Tuning a nanobody against a DUF192 domain-containing protein

A glutamate on a loop is the landmark of this site on a DUF192 domain-containing protein from an unclassified Desulfotomaculum. In the starting complex, a nanobody met it with both a salt bridge and backbone hydrogen bonds. Each effect described here was computed from a predicted structure, and nothing was measured.

The target sequence: MYYLLIDPAKKTVLAENLQIASNPLQRMSGLLGKNYLPYGEGLLLVPCNSIHTFFMRFPIDILFLDRFYKVLRIVENLQPYRLALHLKAFQTVELPAGTVCKLNTEVGSNLTLLKN

The starting nanobody: QVQLVESGGGLVQAGDSLRLSCAASGRTSSIKRVAWFRQAPGKEREFVAAISAIAGLTYYADSVRGRFTISKDNAKNTVNLRMNSLKSEDTAIYYCAAARRVGYRLNSGDEVFEYWGQGTQVTVSS

Structure prediction before any mutation:
């Protein structure tokens, strides 16, 4: 099932085909095995306050969110073989690298998730 | 692959209403967003309104907000633009366009639209 992730205040679309990883196996798998993440795709890991990029083949943008989809922390262009966390986050979004810069997404933004 | 045919244009007086329809045929299952654009003589083509297949989200240019309504009729596979309180400034050729992507911006123009109709003339006299 796919979701639309938008920033209503900026009228931007962060992902038009967002997938949700909610069980432990899905969260562990993440984006492994992919050669890139096409623009418009993304992954929401829930619950999740930390991610790693070990064995990944491409960089990503990371949004750490509270349970109401408020952006708590942004990590742009996180390279493979790195760690990122935010202990207060409830969930985490993984997006193609460059998404945050292109759309000017900011800490404190309140995002909206809509079913596809 | 996808064909779009506009209808419903015509000559009306200021203050009148008019309903445009966009009939889609072909491989329509891949369409994610349908929009109306318009082009007045001597001006660049401008965005009017869009409807997204995802969640049914609608967006309008500031110049038409509150006067125009975009809607989708799934049974007839048409997208309609109901235009109320028409002004002479609304005189233009109106084009239906379709995209296989939502795009980066909810309220912006034509970067993702691949399929275009021939256009239908709307003329608003005072």
């Amino acid at each position: 099932m796919y979701y639309l992730l938008i920033d209503p205040a900026k009228k931007t679309v962060l992902a038009e085909n967002l997938q949700i990883a909610s069980n432990p196996l899905q969260r562990m798998s993440g984006l492994l095995g992919k050669n890139y993440l096409p623009y418009g795709e993304g992954l929401l890991l829930v619950p999740c306050n930390s991610i790693h990029t070990f064995f990944m083949r491409f960089p990503i943008d990371i949004l750490f969110l509270d349970r109401f989809y408020k952006v708590l922390r942004i990590v742009e262009n996180l390279q493979p073989y790195r760690l990122a966390l935010h202990l207060k986050a409830f969930q985490t979004v993984e997006l193609p690298a460059g998404t945050v810069c292109k759309l000017n997404t900011e800490v404190g933004s309140n995002l909206t998730l809509l079913k596809n | 692959q996808v064909q779009l045919v506009e209808s419903g244009g015509g000559l009306v007086q200021a203050g009148d209403s008019l309903r445009l329809s966009c009939a889609a045929s072909g491989r329509t299952s891949s369409i994610k967003r349908v929009a109306w654009f318009r082009q007045a003589p001597g001006k660049e083509r401008e965005f009017v309104a869009a409807i997204s297949a995802i969640a049914g989200l609608t967006y309008y240019a500031d110049s038409v907000r509150g006067r125009f309504t975009i809607s989708k009729d799934n049974a007839k596979n048409t997208v309609n633009l109901r235009m109320n309180s028409l002004k002479s400034e609304d005189t233009a050729i109106y084009y239906c366009a379709a995209a296989r992507r939502v795009g980066y911006r909810l309220n912006s123009g034509d970067e993702v639209f691949e399929y275009w109709g021939q256009g239908t003339q709307v003329t608003v006299s005072s």

With each chain numbered sequentially, rather than by an antibody scheme, that glutamate is the target's Glu16. The binder's CDR3 loop held it through Arg101, Val102 and Gly103, then ran along the target strand from Val13 to Lys11. Nearby, CDR2 rested against the target's Leu4, Leu114 and Asn116. Each variant was built on and compared with the best design so far, called the template.

The first variant combined I54L in CDR2 with R105N in CDR3. Ile54 had rested against the target's Leu4 and Asn116, and Arg105 against its Thr12. The variant scored below the template. Leu54 kept only the Asn116 contact, while Asn105 just grazed the target's Lys11 and Thr12, so thinner packing at either position may have been responsible.

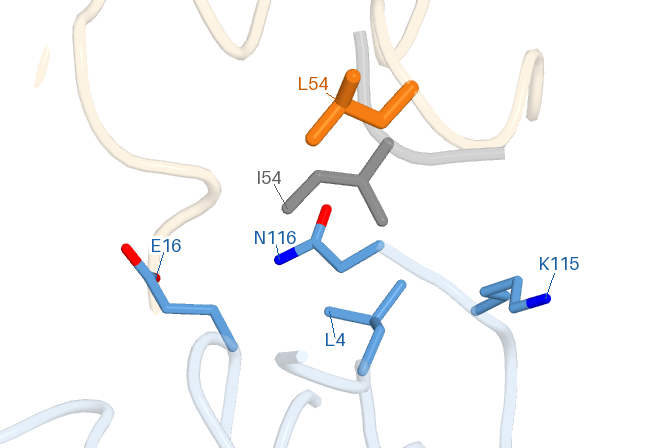
I54L is shown with the old side chain in gray, the new one in orange, and target Leu4, Glu16, Lys115 and Asn116 in blue. These views use one predicted model apiece and draw its polar contacts as dashes; the text follows the consensus of the predictions, so the two can differ.

Next came A55T and V102S. Ala55 in CDR2 had brushed the target's Leu114, while Val102 lay against Glu16 and hydrogen-bonded to it through the backbone. Predicted binding was far weaker, and the nanobody could not be placed reliably. Serine may have removed useful nonpolar packing, though the threonine could also have contributed.

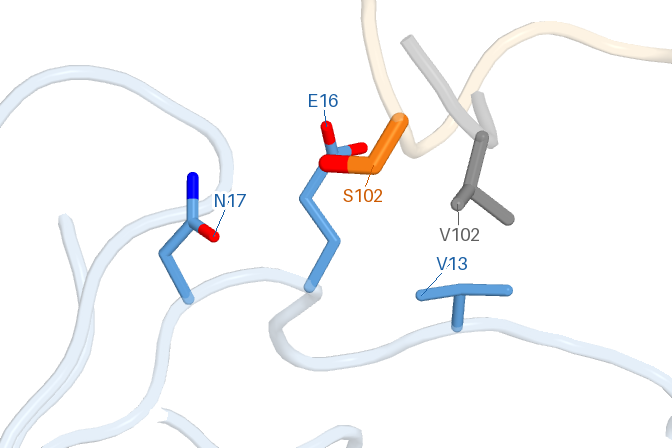
V102S is laid onto the template's pose beside target Val13, Glu16 and Asn17.

I54F and N107D changed the isoleucine touching the target's Leu4 and Asn116 and the CDR3 asparagine lying against its Lys11. This pair scored about level with the template, which was retained. Both new side chains made only glancing contact. The binder's Tyr59 settled against Lys11 as its Leu57 left the target's Leu114, so gains and losses may have cancelled.

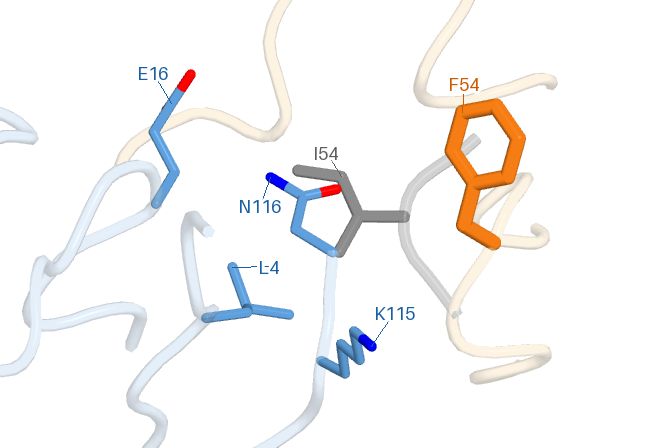
I54F appears with target Leu4, Glu16, Lys115 and Asn116.

Another variant paired L57P with R101Y. Leu57 in CDR2 had leaned on the target's Leu114, and Arg101 had supplied the salt bridge to Glu16. The result fell far below the template, with no dependable binding geometry. Tyrosine cannot replace a positive charge and proline restricts the backbone, either of which could explain the drop.

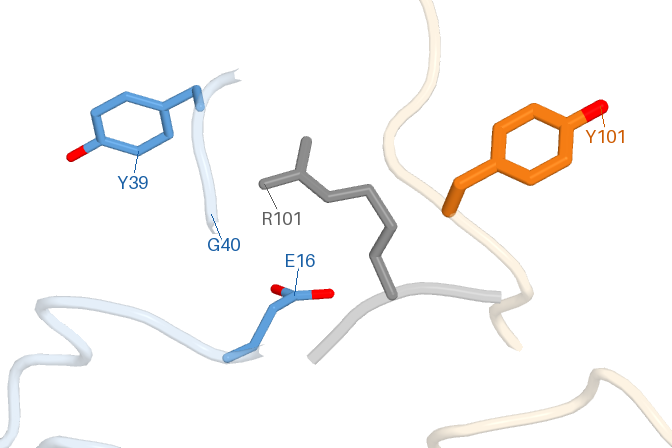
R101Y is overlaid on the template's pose near target Glu16, Y39's side chain and Gly40.

K32H altered a CDR1 lysine that skimmed the target's Asn17 and Asn116, while V102L lengthened the valine against Glu16. This nanobody was predicted to bind far more weakly. Its placement was uncertain. Leucine might fit poorly where the backbone must approach Glu16, but its effect could not be separated from the histidine's.

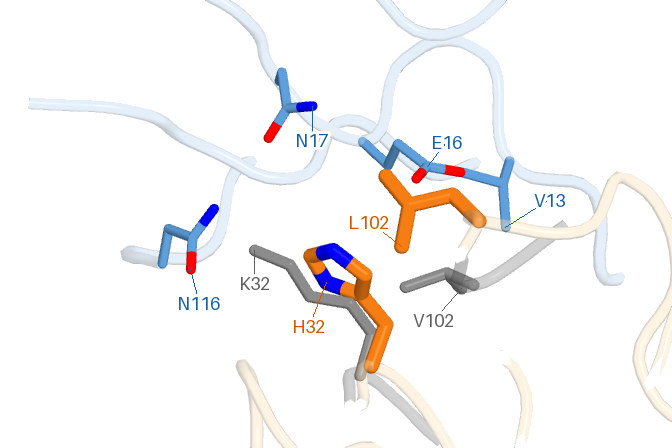
V102L and K32H are laid onto the template's pose with target Val13, Glu16, Asn17 and Asn116.

On its own, A55G removed the CDR2 methyl group that lightly touched the target's Leu114. Predicted binding was essentially unchanged, and alanine stayed. Glycine made no lasting contact, suggesting that the light touch had been worth little in this template.

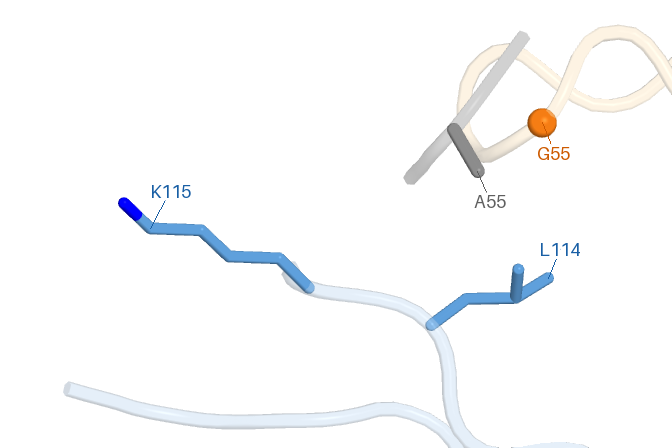
A55G is shown beside target Leu114 and Lys115.

G103H and L106Q both fell in CDR3. The Gly103 backbone had bonded to Glu16, while Leu106 nestled among the target's Ile6, Lys11 and Val13 and paired its backbone with that of Lys11. The variant scored far below the template and yielded no trustworthy complex. Histidine may have crowded the loop, or polar glutamine may have suited the largely nonpolar patch poorly.

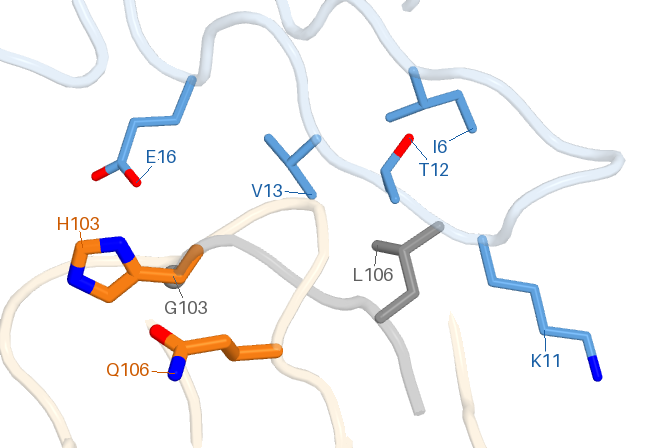
L106Q and G103H are overlaid on the template's pose with target Ile6, Lys11, Thr12, Val13 and Glu16.

N107F put an aromatic ring where the binder's asparagine had met the target's Lys11. Binding was predicted to be far weaker. No reliable arrangement emerged, but a plausible reading is that this spot beside a charged residue accommodates a small polar side chain better than a bulky hydrophobic one.

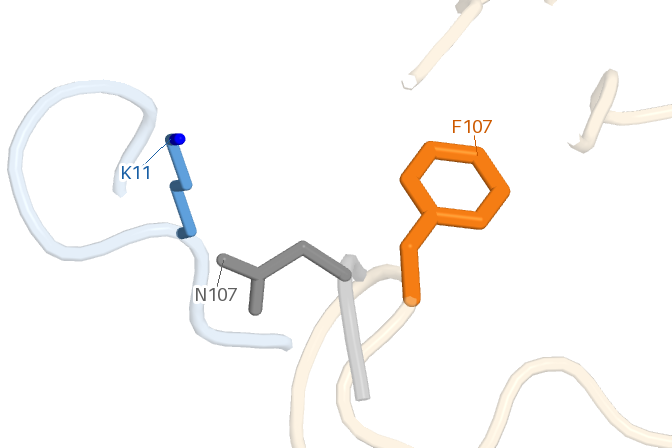
N107F is drawn next to target Lys11.

K32H was then combined with L57Q, replacing the lysine near the target's Asn17 and Asn116 and the leucine on its Leu114. The pair scored far below the template, without a convincing docked position. K32H had now appeared in two large losses, which casts suspicion on it, although each time another edit came along.

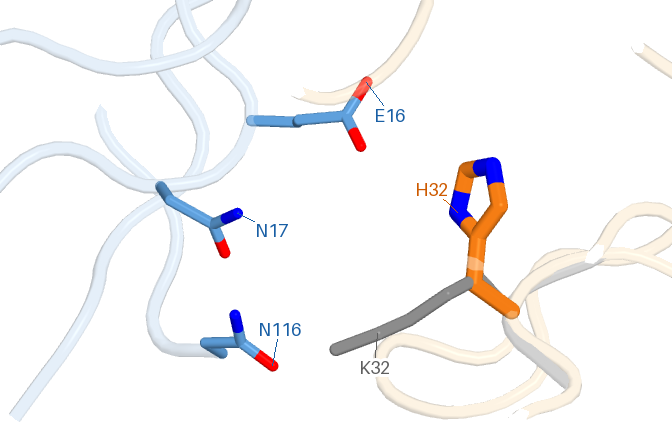
K32H is laid onto the template's pose near target Glu16, Asn17 and Asn116.

Y104D replaced a CDR3 tyrosine that lay against the target's Tyr39 and Lys102 and shared a backbone hydrogen bond with its Val13. The variant was predicted to bind more weakly, and its position on the target was unresolved. Aspartate can make the same backbone bond in principle, so the loss probably reflected the missing ring or the added charge.

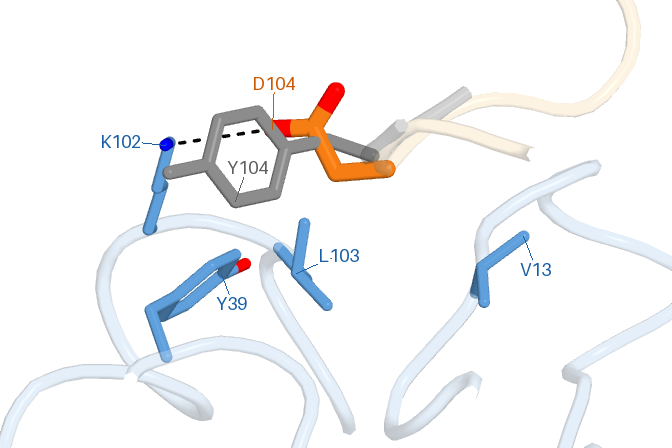
Y104D appears among target Val13, Tyr39, Lys102 and Leu103.

I54L and N107Q reshaped the side chain on the target's Leu4 and Asn116 and lengthened the amide beside its Lys11. Together they scored below the template. The complex was too uncertain to show why. Since both edits preserve chemical character, shape or reach may have mattered at one or both positions.

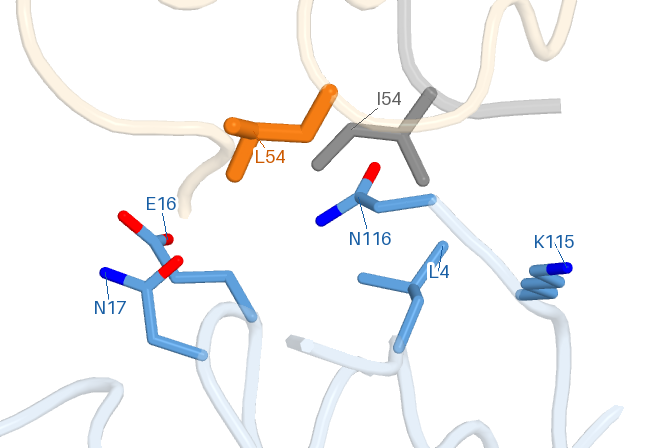
I54L is shown with target Leu4, Glu16, Asn17, Lys115 and Asn116.

L106Y enlarged the CDR3 leucine seated among the target's Ile6, Lys11 and Val13. With this edit alone, the nanobody was predicted to bind far more weakly and had no well-defined placement. The ring was perhaps too large to fit while the backbone stayed paired with the target strand.

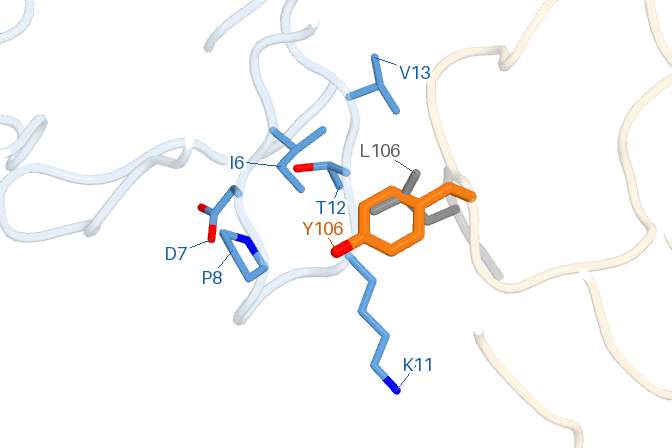
L106Y is drawn with target Ile6, Asp7, Pro8, Lys11, Thr12 and Val13.

V102N and Y104M exchanged the valine against the target's Glu16 and the tyrosine against its Tyr39 and Lys102. This variant came in below the template, and no new contacts could be assigned with confidence. Added polarity at one position or the loss of a flat aromatic surface at the other could account for that.

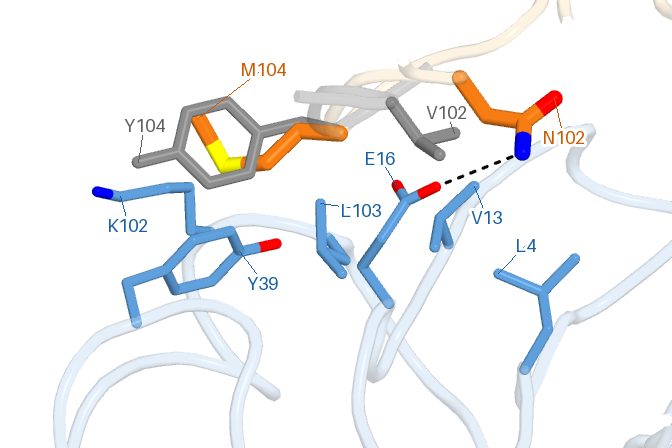
Y104M and V102N appear with target Leu4, Val13, Glu16, Tyr39, Lys102 and Leu103.

S52L changed a CDR2 serine that had no consistent contact with the target. The variant was predicted to bind more tightly and became the template. Leu52 just reached the target's Leu4, and the binder's Ile54 gained contact with the target's Lys115. The larger side chain may have extended the nonpolar surface or helped seat its loop.

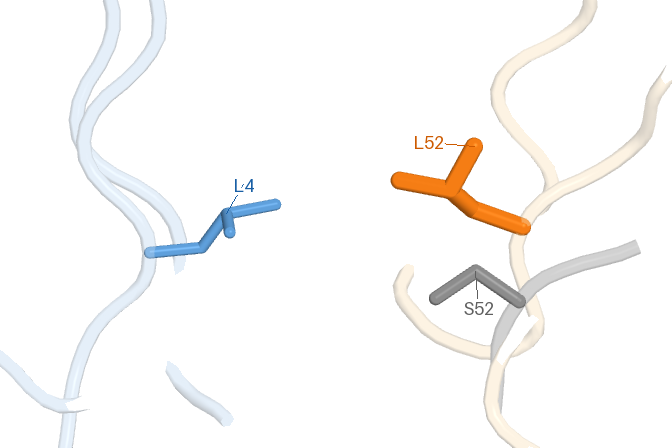
S52L is shown beside target Leu4.

With Leu52 in place, I54V trimmed a carbon from the isoleucine, which now touched the target's Leu4, Leu114, Lys115 and Asn116. It scored above the template and was carried forward. Valine kept these contacts except the one with Lys115, so the contacts do not explain the gain. Nor is size a sufficient guide, since a variant with phenylalanine here had held level.

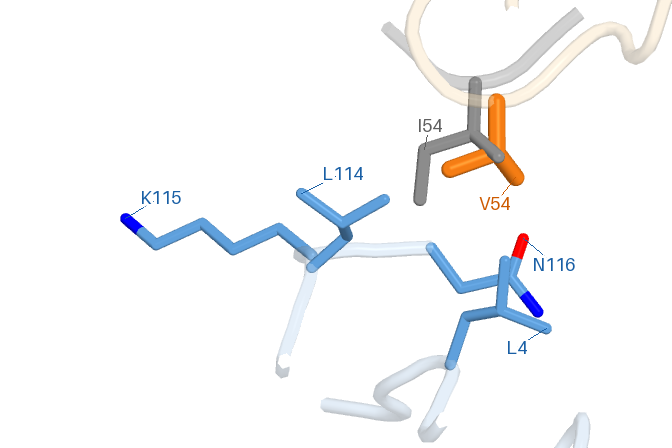
I54V sits among target Leu4, Leu114, Lys115 and Asn116.

L106I moved the branch point of the CDR3 leucine, which in this template lay against the target's Lys11 and Val13 and retained its backbone bond to Lys11. The edit led to weaker predicted binding and was dropped. Isoleucine made the same contacts, leaving no obvious cause, though branching next to the backbone may have subtly worsened the fit.

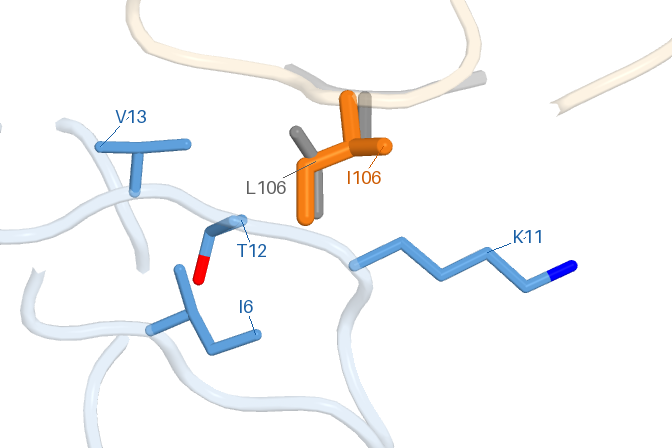
L106I is drawn with target Ile6, Lys11, Thr12 and Val13.

L57S and R105F arrived together. By now Leu57 only skimmed the target's Ile6 and Leu114, and Arg105 hydrogen-bonded to the backbone of its Lys102. The variant scored above the template, and both edits were kept. Phe105 lay against the target's Thr12 and Leu103, while Ser57 grazed Leu114.

Contacts shifted elsewhere too. The binder's Val54, Ala55 and Leu106 gained packing with the target's Lys115, Leu114 and Ile6, respectively, while Val54 drew away from Leu4 and Leu114, and binder Val102 from target Val13. A ring spanning the strand and the neighboring helix is an appealing explanation, but neither edit was tested alone.

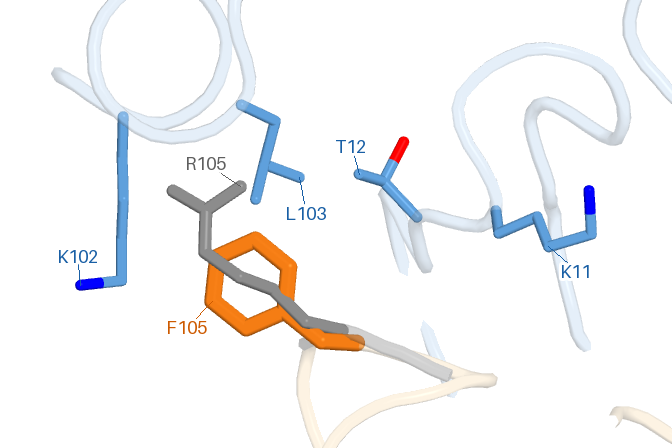
R105F appears with target Lys11, Thr12, Lys102 and Leu103.

N107D, this time by itself, put a negative charge on the binder residue resting against the target's Lys11. It scored about the same as the template and was not adopted. Aspartate preserved the packing and added a salt bridge to Lys11. The attraction may have been offset by the cost of drawing charged groups out of water.

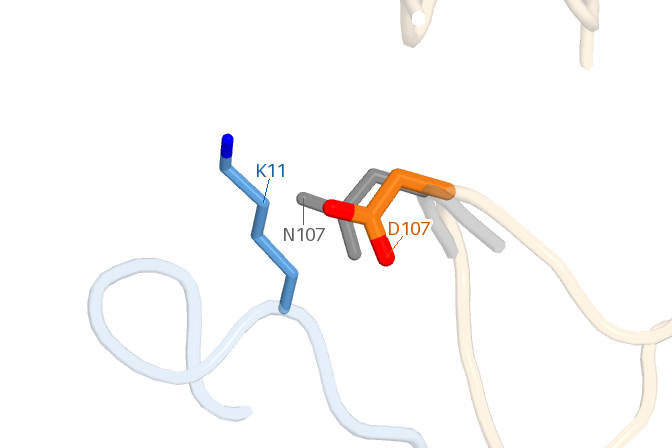
N107D is shown next to target Lys11.

The best design overall carried S52L, I54V, L57S and R105F. It was predicted to bind far more tightly than the starting nanobody, with moderate confidence in the modelled interface.

Its sequence: QVQLVESGGGLVQAGDSLRLSCAASGRTSSIKRVAWFRQAPGKEREFVAAILAVAGSTYYADSVRGRFTISKDNAKNTVNLRMNSLKSEDTAIYYCAAARRVGYFLNSGDEVFEYWGQGTQVTVSS

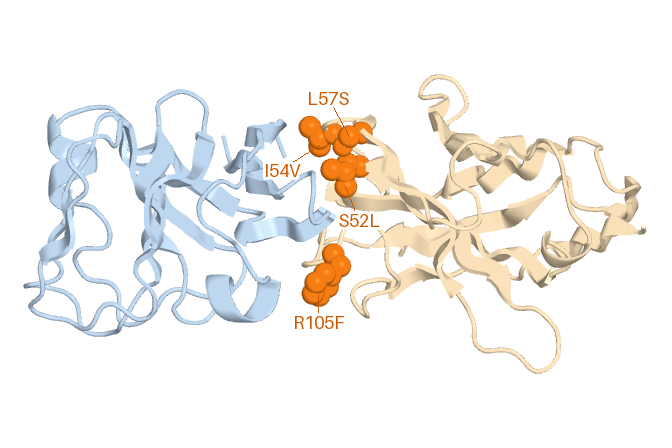
The final complex is shown with the target in pale blue, the binder in pale orange and the side chains changed from the start as orange spheres.

For this target, the predictions favor a binder whose CDR3 holds Glu16 and pairs its backbone with the target's Lys11 and Val13. On the binder, that meant positively charged Arg101, compact Val102, side-chain-free Gly103, aromatic Tyr104 and Leu106. Support is most direct for the last two, since the others were changed only in pairs. Position 106 was particular about shape, faring worse even with isoleucine. Position 107 accepted asparagine or aspartate, with no clear reward for a salt bridge.

Around that core, the predictions favor leucine at binder position 52 and valine at 54, near the target's Leu4 and C-terminal residues, along with phenylalanine at 105 combined with serine at 57. They argue against aromatic bulk at 106 or 107 and aspartate at 104, and, less directly, against histidine at 32 or disturbing the residues that hold the target's Glu16.